# A nanobody against ribosomal protein bS18c

The surface this nanobody covers on small ribosomal subunit protein bS18c runs from a loop near the start of the chain onto neighbouring helices. Leucines and a proline make much of it hydrophobic, while aspartates form an acidic edge.

Target sequence: MLAQKQKLAPIGINQKIDYKDIDLLKLFITEQGKILPRRATGVTVQQQRQLAKAIKRARILSLLPFVASNEL

Starting nanobody: EVQLVESGGGLVQAGGSLRLSCAASGFTVSRNFMGWYRQAPGKQRVVVASISPSGRTNYPDSVKGRFTISRDNAKNTVYLQMNSLKPEDTAVYYCAKIEGPGGLVIHWGQGTQVTVSS

A model of the two together, with the target as the first chain:
Amino acid sequence: MLAQKQKLAPIGINQKIDYKDIDLLKLFITEQGKILPRRATGVTVQQQRQLAKAIKRARILSLLPFVASNEL
Amino acid sequence: EVQLVESGGGLVQAGGSLRLSCAASGFTVSRNFMGWYRQAPGKQRVVVASISPSGRTNYPDSVKGRFTISRDNAKNTVYLQMNSLKPEDTAVYYCAKIEGPGGLVIHWGQGTQVTVSS
């Protein structure tokens, strides 16, 4: 009895996903900083690959944390 | 509670313009990722404009140059200016508060009908 609402990411079909667009990327990670799966966000396979690449690059460049923290 | 109330829809001839408004309450528009989506009969709801907390906007190619998302932070309101309207723009338009993290939660308004006749 699983009635899932369709997830509608604010990403157009041909929109390029830029690692510098931190506000956008934050929508696709958990509070712990893990990348959300496609099922949770409704993005395409191509969009998921772009998101994963952009998020991993942003982490390396210290624009996104590897682990979200609320302890500070 | 989060509330989004759209207004400004109606019937307009091709080539015309409409401005949609989305009055928000229960949260601060300028601190959230906001969007406009539309849904034509029998089709999936799709994004037509977004504005990030930092003010960065994005549009799909189908409306780029014709649609403009903006916000008035003092009125806690989001707008969609739609110019050069075409019959394929006919849809119910929804304002959305887009919330991550934890599963990409979208808070929707009730929608406002836009009908573009030739």

Residues are numbered sequentially along each chain, without an antibody numbering scheme. All structures here are computer models, and the effects on binding are predicted from them, not measured. Each round makes a change to the parent, meaning the best design so far.

## CDR2 and the acidic edge

Round 1. The binder's Ser52 rests against target Asp23 and hydrogen-bonds to it. What does the longer amide of Ser52Asn do here?

Prediction: The variant scores below the parent and is set aside. Asn52 still touches Asp23 and hydrogen-bonds to target Asp21, but the binder's Ser54 loses a hydrogen bond to Asp23. The larger side chain may disturb the fit of the loop.

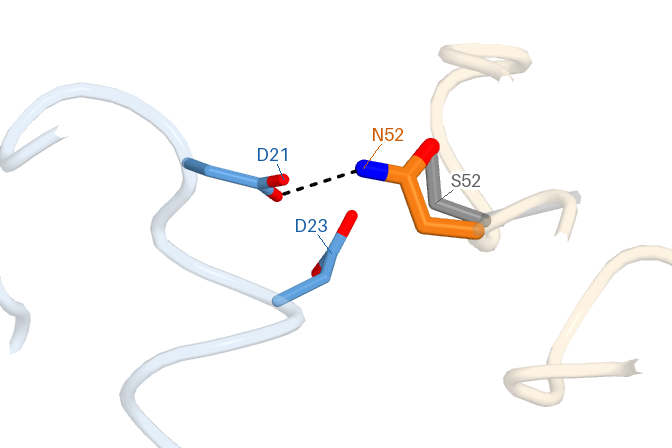
Ser52Asn beside target Asp21 and Asp23, with the old side chain in gray, the new one in orange and target residues in blue. Dashes in these pictures mark polar contacts in a single prediction; only those that persist from model to model count as bonds in the text.

Round 2. Next door, the binder's Pro53 also lies against target Asp23. How does Pro53Ser, which removes its rigid ring, compare?

Prediction: The ranking is about the same, and proline stays. Ser53 only grazes Asp23. Contacts appear elsewhere, including a hydrogen bond from binder Asn58 to target Asp21, but bring no net advantage.

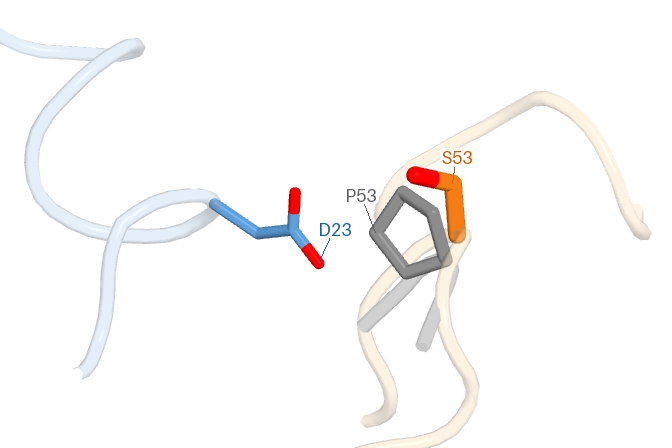
Pro53Ser next to target Asp23.

Round 3. What if Pro53Tyr replaces that same proline, beside target Asp23, with a large aromatic side chain?

Prediction: Predicted affinity holds roughly steady, so the parent is retained. Tyr53 keeps the contact with Asp23, and binder Asn58 again bonds to target Asp21. There appears to be room for bulk here, but no reward for it.

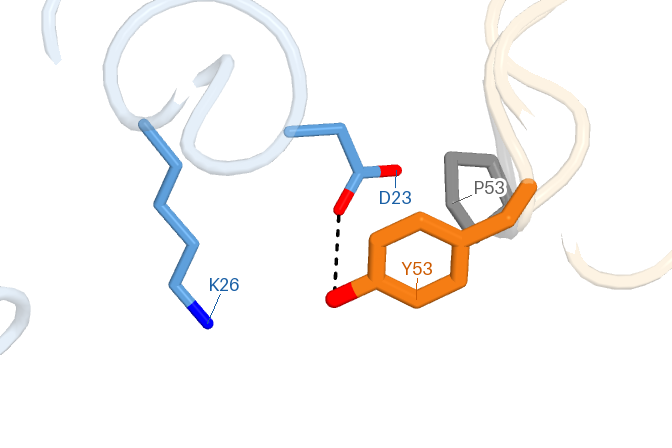
Pro53Tyr with target Asp23 and Lys26.

## The hydrophobic patch and the loops around it

Round 4. Phe33 in CDR1 nestles among target Pro10, Asp23, Leu24 and Leu27. What follows when Phe33Tyr adds a hydroxyl to its ring?

Prediction: Tyrosine underperforms in silico, and phenylalanine is kept. The ring touches the same residues, so the contacts alone do not explain the drop. One possibility is the cost of placing a polar group in largely nonpolar surroundings.

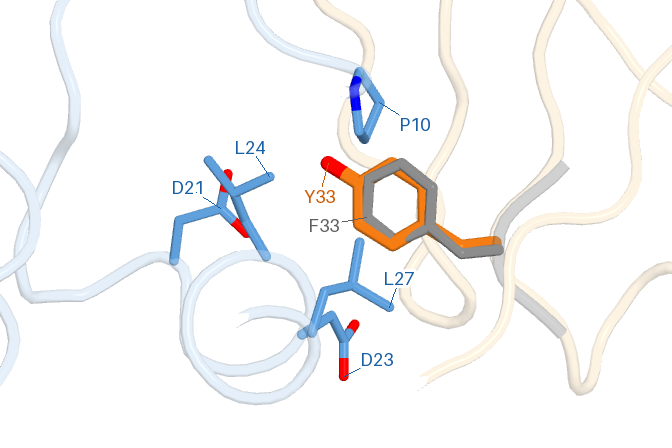
Phe33Tyr among target Pro10, Asp21, Asp23, Leu24 and Leu27.

Round 5. Gly103 in CDR3 just brushes target Leu36 and Ala40. Does giving it a side chain, through Gly103Gln, make a difference?

Prediction: The two designs come out about level, and glycine stays. Gln103 finds no consistent partner. Nearby, binder Pro101 trades target Thr30 for Ile29, and binder Gly102 forms a backbone hydrogen bond with Ile29, apparently an even exchange.

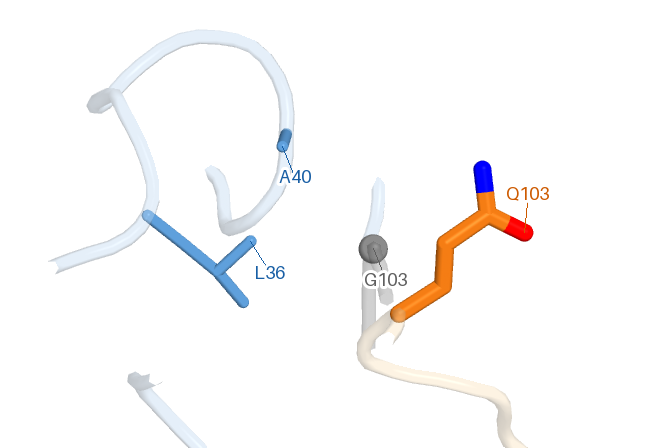
Gly103Gln near target Leu36 and Ala40.

Round 6. How does the design fare when Phe33Asn swaps the ring lying on target Pro10, Asp23, Leu24 and Leu27 for a small amide?

Prediction: It ranks lower and is dropped. Its placement on the target is too uncertain to describe new contacts. Asparagine probably cannot replace the broad nonpolar face that covers the proline and leucines.

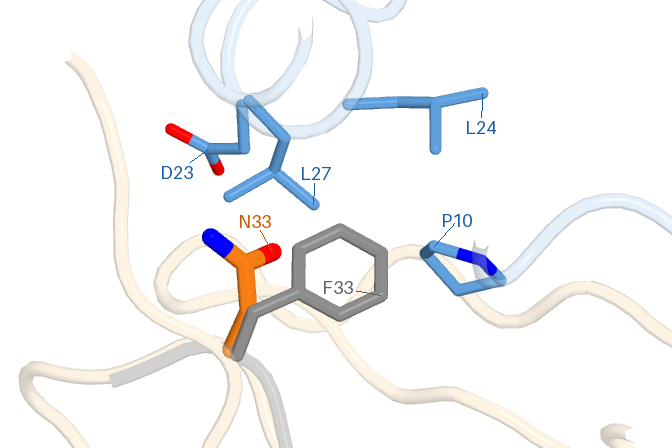
Phe33Asn with target Pro10, Asp23, Leu24 and Leu27.

Round 7. Arg56 in CDR2 leans on target Asp21 and forms a salt bridge with it. What is the effect of Arg56Lys?

Prediction: The variant scores about the same, leaving arginine in place. Lys56 still touches Asp21, although without the salt bridge. A positive charge near the acidic edge may suffice, but no neutral replacement tests that idea.

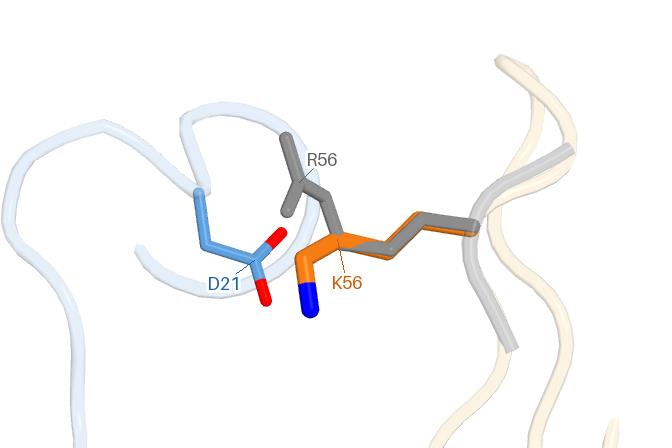
Arg56Lys beside target Asp21.

Round 8. Ile98, at the base of CDR3, sits against target Pro10 and Leu27. What happens with Ile98Pro?

Prediction: Predicted affinity falls, and isoleucine stays. No reliable binding arrangement emerges. Proline has less reach, restricts the backbone and lacks an amide hydrogen, so it could both uncover the patch and distort the loop.

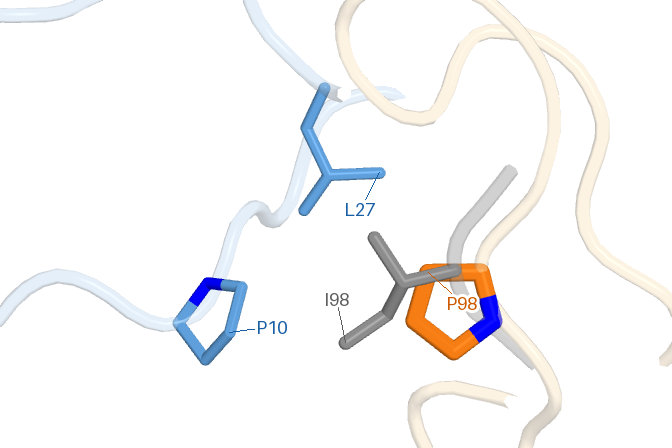
Ile98Pro with target Pro10 and Leu27.

Round 9. Back in CDR2, where Pro53 touches target Asp23, how does the polar amide of Pro53Asn perform?

Prediction: It roughly ties with the parent and is not adopted. Asn53 maintains the contact with Asp23. With serine, tyrosine and asparagine all comparable to proline, this position seems to care little about its side chain.

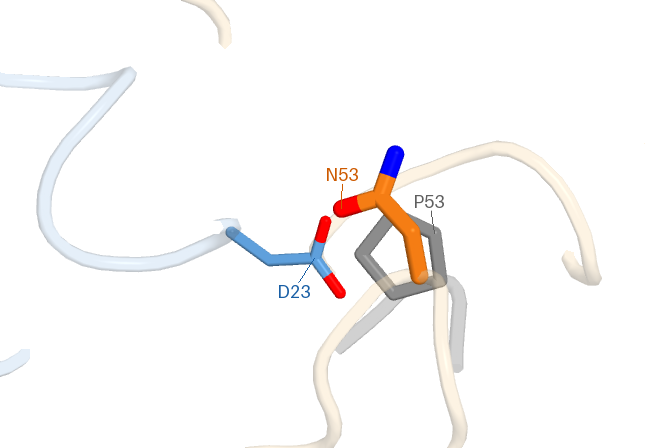
Pro53Asn next to target Asp23.

Round 10. Asn58 in CDR2 contacts target Gln15. What does Asn58Arg do by bringing a long, positive side chain near the acidic edge?

Prediction: The variant comes out behind in the prediction, so asparagine remains. The modelled complex is uncertain, which leaves the cause open. Arginine may be too bulky here, whatever the attraction of nearby negative charges.

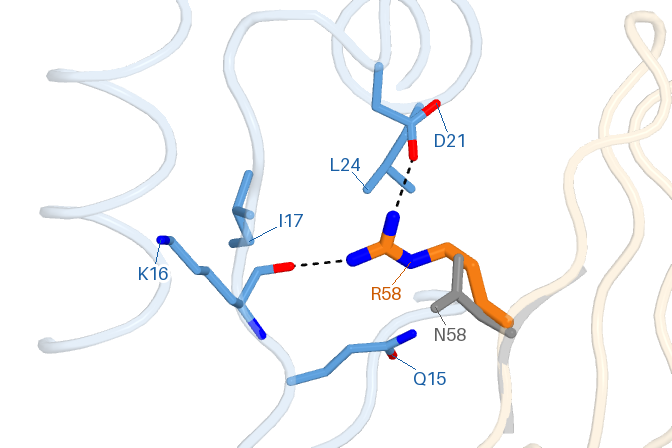
Asn58Arg among target Gln15, Lys16, Ile17, Asp21 and Leu24.

## CDR3 and the target backbone

Round 11. The binder's Pro101 lies against target Thr30 and Glu31. How does Pro101Asp, with its negative charge, affect the design?

Prediction: The ranking hardly moves, and proline is retained. Asp101 makes no lasting contact, while binder Leu104 gains a backbone hydrogen bond with target Ala40. Either the proline's contacts are worth little or the new bond offsets their loss.

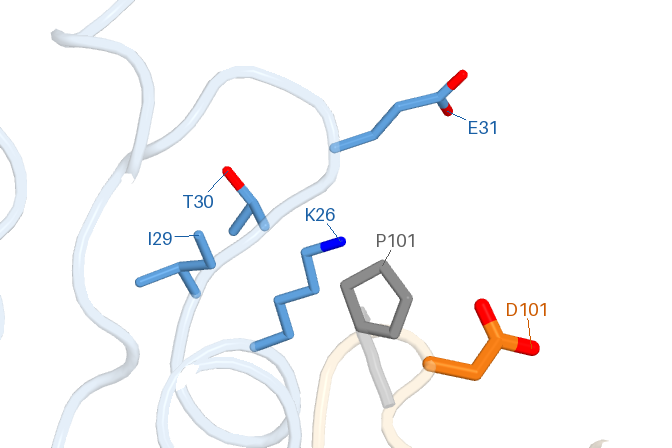
Pro101Asp with target Lys26, Ile29, Thr30 and Glu31.

Round 12. The binder's Glu99 makes only glancing contact with target Leu27. What comes of making it hydrophobic with Glu99Ile?

Prediction: The variant scores far below the parent and is discarded. It cannot be placed on the target with confidence, and the glutamate's faint contact does not explain so large a loss. Glu99 may instead support the shape of CDR3.

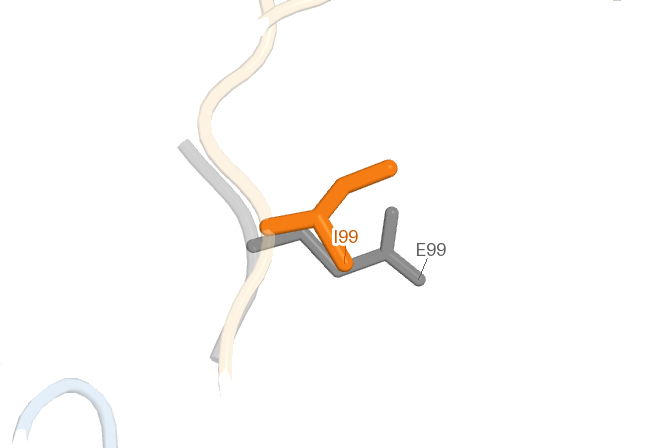
Glu99Ile, with no target residue close enough to be drawn.

Round 13. Its neighbour Gly100 also scarcely reaches target Leu27. What happens when Gly100Asn supplies an amide side chain?

Prediction: Predicted affinity rises, and this variant becomes the parent. Asn100 settles against Leu27 and hydrogen-bonds to the backbone of target Lys26, Leu27 and Ile29. Elsewhere, binder Asn58 gains a hydrogen bond to target Asp21, and binder Pro101 leaves target Thr30. Backbone groups near a helix end often lack partners, so bonding to them plausibly anchors CDR3.

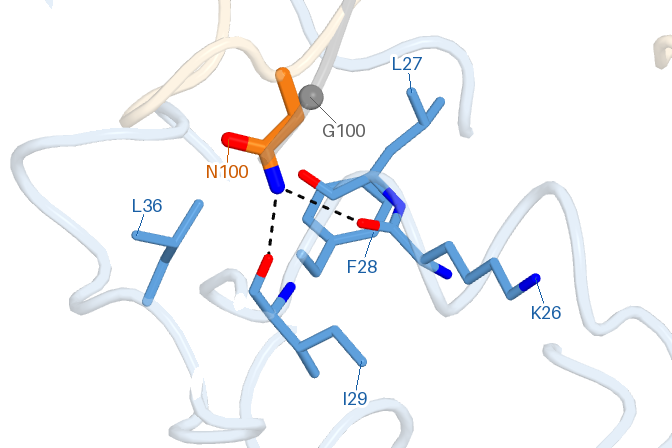
Gly100Asn beside target Lys26, Leu27, Phe28, Ile29 and Leu36.

Round 14. In this parent, the binder's Leu104 touches target Leu8, Ala9 and Thr41. How does the more flexible side chain of Leu104Met compare?

Prediction: It performs about equally in silico, and leucine stays. Met104 keeps Ala9 and Thr41, and reaches target Leu27 and Phe28 in place of Leu8. Either nonpolar side chain seems able to fill this space.

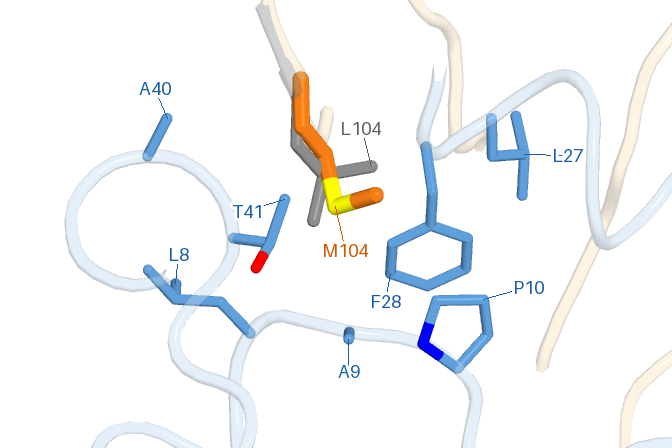
Leu104Met amid target residues including Leu8, Ala9, Leu27, Phe28 and Thr41.

## CDR2 and CDR3 along the target helix

Round 15. The binder's Ser52 still contacts target Asp23 and hydrogen-bonds to it. What if Ser52Gly removes the side chain altogether?

Prediction: Glycine outperforms serine in silico, making Ser52Gly+Gly100Asn the parent. Gly52 has only marginal contact with Asp23, so no new interaction accounts for the gain. Extra room or backbone freedom may help CDR2 settle, which would also fit the poorer showing of asparagine in round 1.

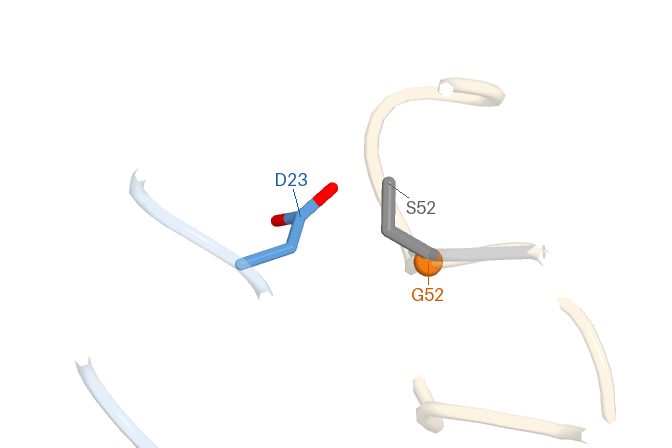
Ser52Gly next to target Asp23.

Round 16. The binder's Asn100 touches target Leu27 and bonds to the backbone of Lys26, Leu27 and Ile29. What does shortening it with Asn100Ser do?

Prediction: The variant comes out ahead in the prediction and takes over as parent. Ser100 retains only the contact with Leu27 and the hydrogen bond to its backbone, while binder Leu104 gains a backbone hydrogen bond with target Ala40. A smaller polar residue may preserve the anchor that glycine lacks while letting the rest of CDR3 fit better.

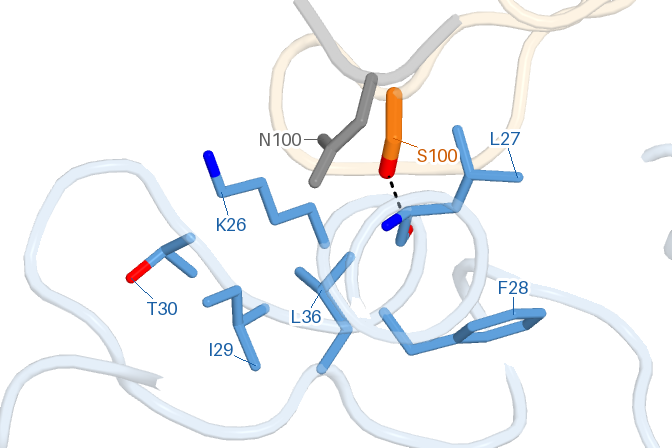
Asn100Ser with target Lys26 through Thr30 and Leu36.

Round 17. The binder's Gly52 now merely skims target Asp23. How does Gly52Asn fare in this parent?

Prediction: It ranks far lower, and glycine is kept. As in round 1, Asn52 touches Asp23 and hydrogen-bonds to target Asp21. The order of glycine, then serine, then asparagine suggests that space matters more here than an added hydrogen bond.

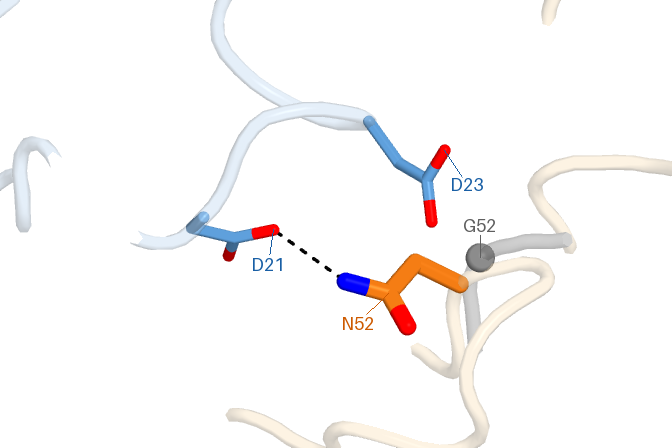
Gly52Asn beside target Asp21 and Asp23.

## The target's N-terminal loop and adjoining patch

Round 18. Ile106 in CDR3 rests on target Leu8. What results from Ile106Leu, which keeps the size but moves the branch point?

Prediction: Predicted affinity falls sharply, so isoleucine stays. The nanobody shifts, and Leu106 meets target Lys5 instead of Leu8. Binder Ser100 loses its hold on target Leu27, and binder Leu104 leaves target Ala9. New hydrogen bonds to target Gln6, Gln15 and Leu27 do not make up the difference. Isoleucine's shape may keep CDR3 aligned with the target loop.

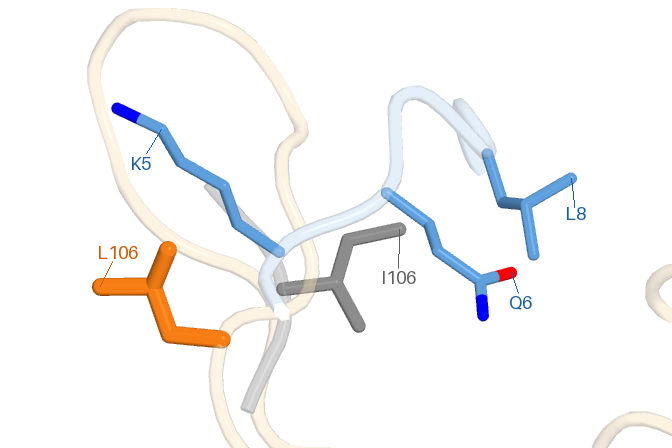
Ile106Leu with target Lys5, Gln6 and Leu8.

Round 19. The binder's Phe33 touches acidic Asp23 on the target as well as Pro10, Leu24 and Leu27. What does a positive charge do there, with Phe33Lys?

Prediction: Lysine underperforms by a wide margin in silico and is rejected. The model offers no dependable picture of its contacts. Losing the ring and putting a charge among leucines probably costs more than any attraction to Asp23 returns.

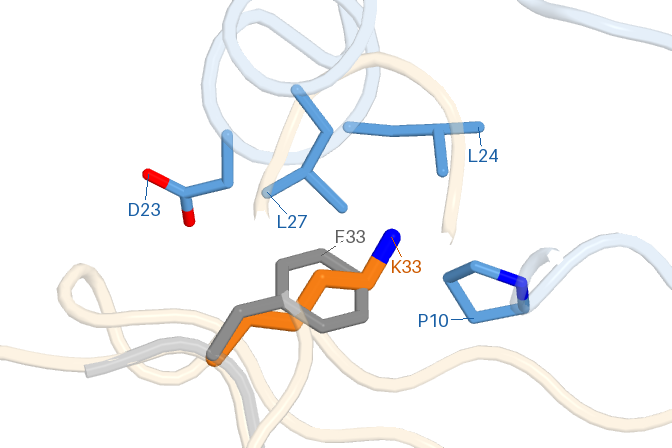
Phe33Lys overlaid on the parent's pose, with target Pro10, Asp23, Leu24 and Leu27.

## The whole interface

The best design is the one from round 16. It carries Ser52Gly+Gly100Ser relative to the start, ranks far higher than that design, and has a confidently modelled interface.

Final nanobody: EVQLVESGGGLVQAGGSLRLSCAASGFTVSRNFMGWYRQAPGKQRVVVASIGPSGRTNYPDSVKGRFTISRDNAKNTVYLQMNSLKPEDTAVYYCAKIESPGGLVIHWGQGTQVTVSS

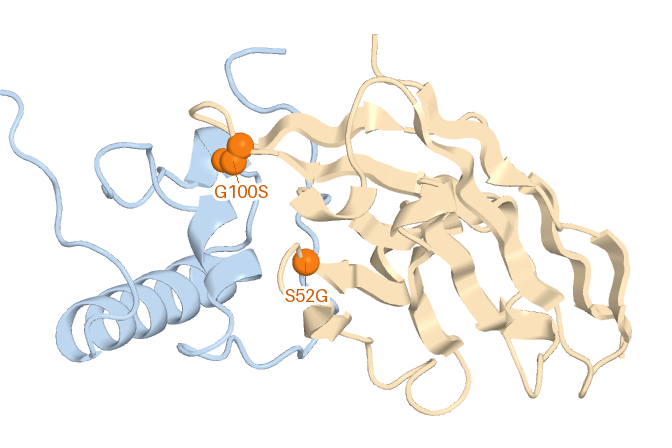
The final complex, with the target in pale blue, the binder in pale orange and Ser52Gly+Gly100Ser marked by orange spheres.

The predictions favor a binder that covers the target's Pro10 and Leu27 with nonpolar side chains, here Phe33 and Ile98. Target Leu8 is surrounded by binder Ile106 and the framework residues Tyr37, Arg45 and Trp108, although the framework is never varied. At binder position 104, leucine and methionine serve about equally.

Around this core, the predictions favor small residues: glycine at binder position 52, and serine at 100 to bond with the backbone of target Leu27. On the acidic edge, binder Ser54 hydrogen-bonds to Asp23 and binder Asn58 to Asp21, while binder Arg56 forms salt bridges with Asp18 and Asp21. Binder positions 53, 56, 101 and 103 tolerate the replacements tried.

The changes to avoid in the binder, by these predictions, are added polarity or charge at 33, asparagine at 52, arginine at 58, proline at 98, isoleucine at 99 and leucine at 106. On this surface, the models appear to reward loops that fit well more than they reward extra hydrogen bonds.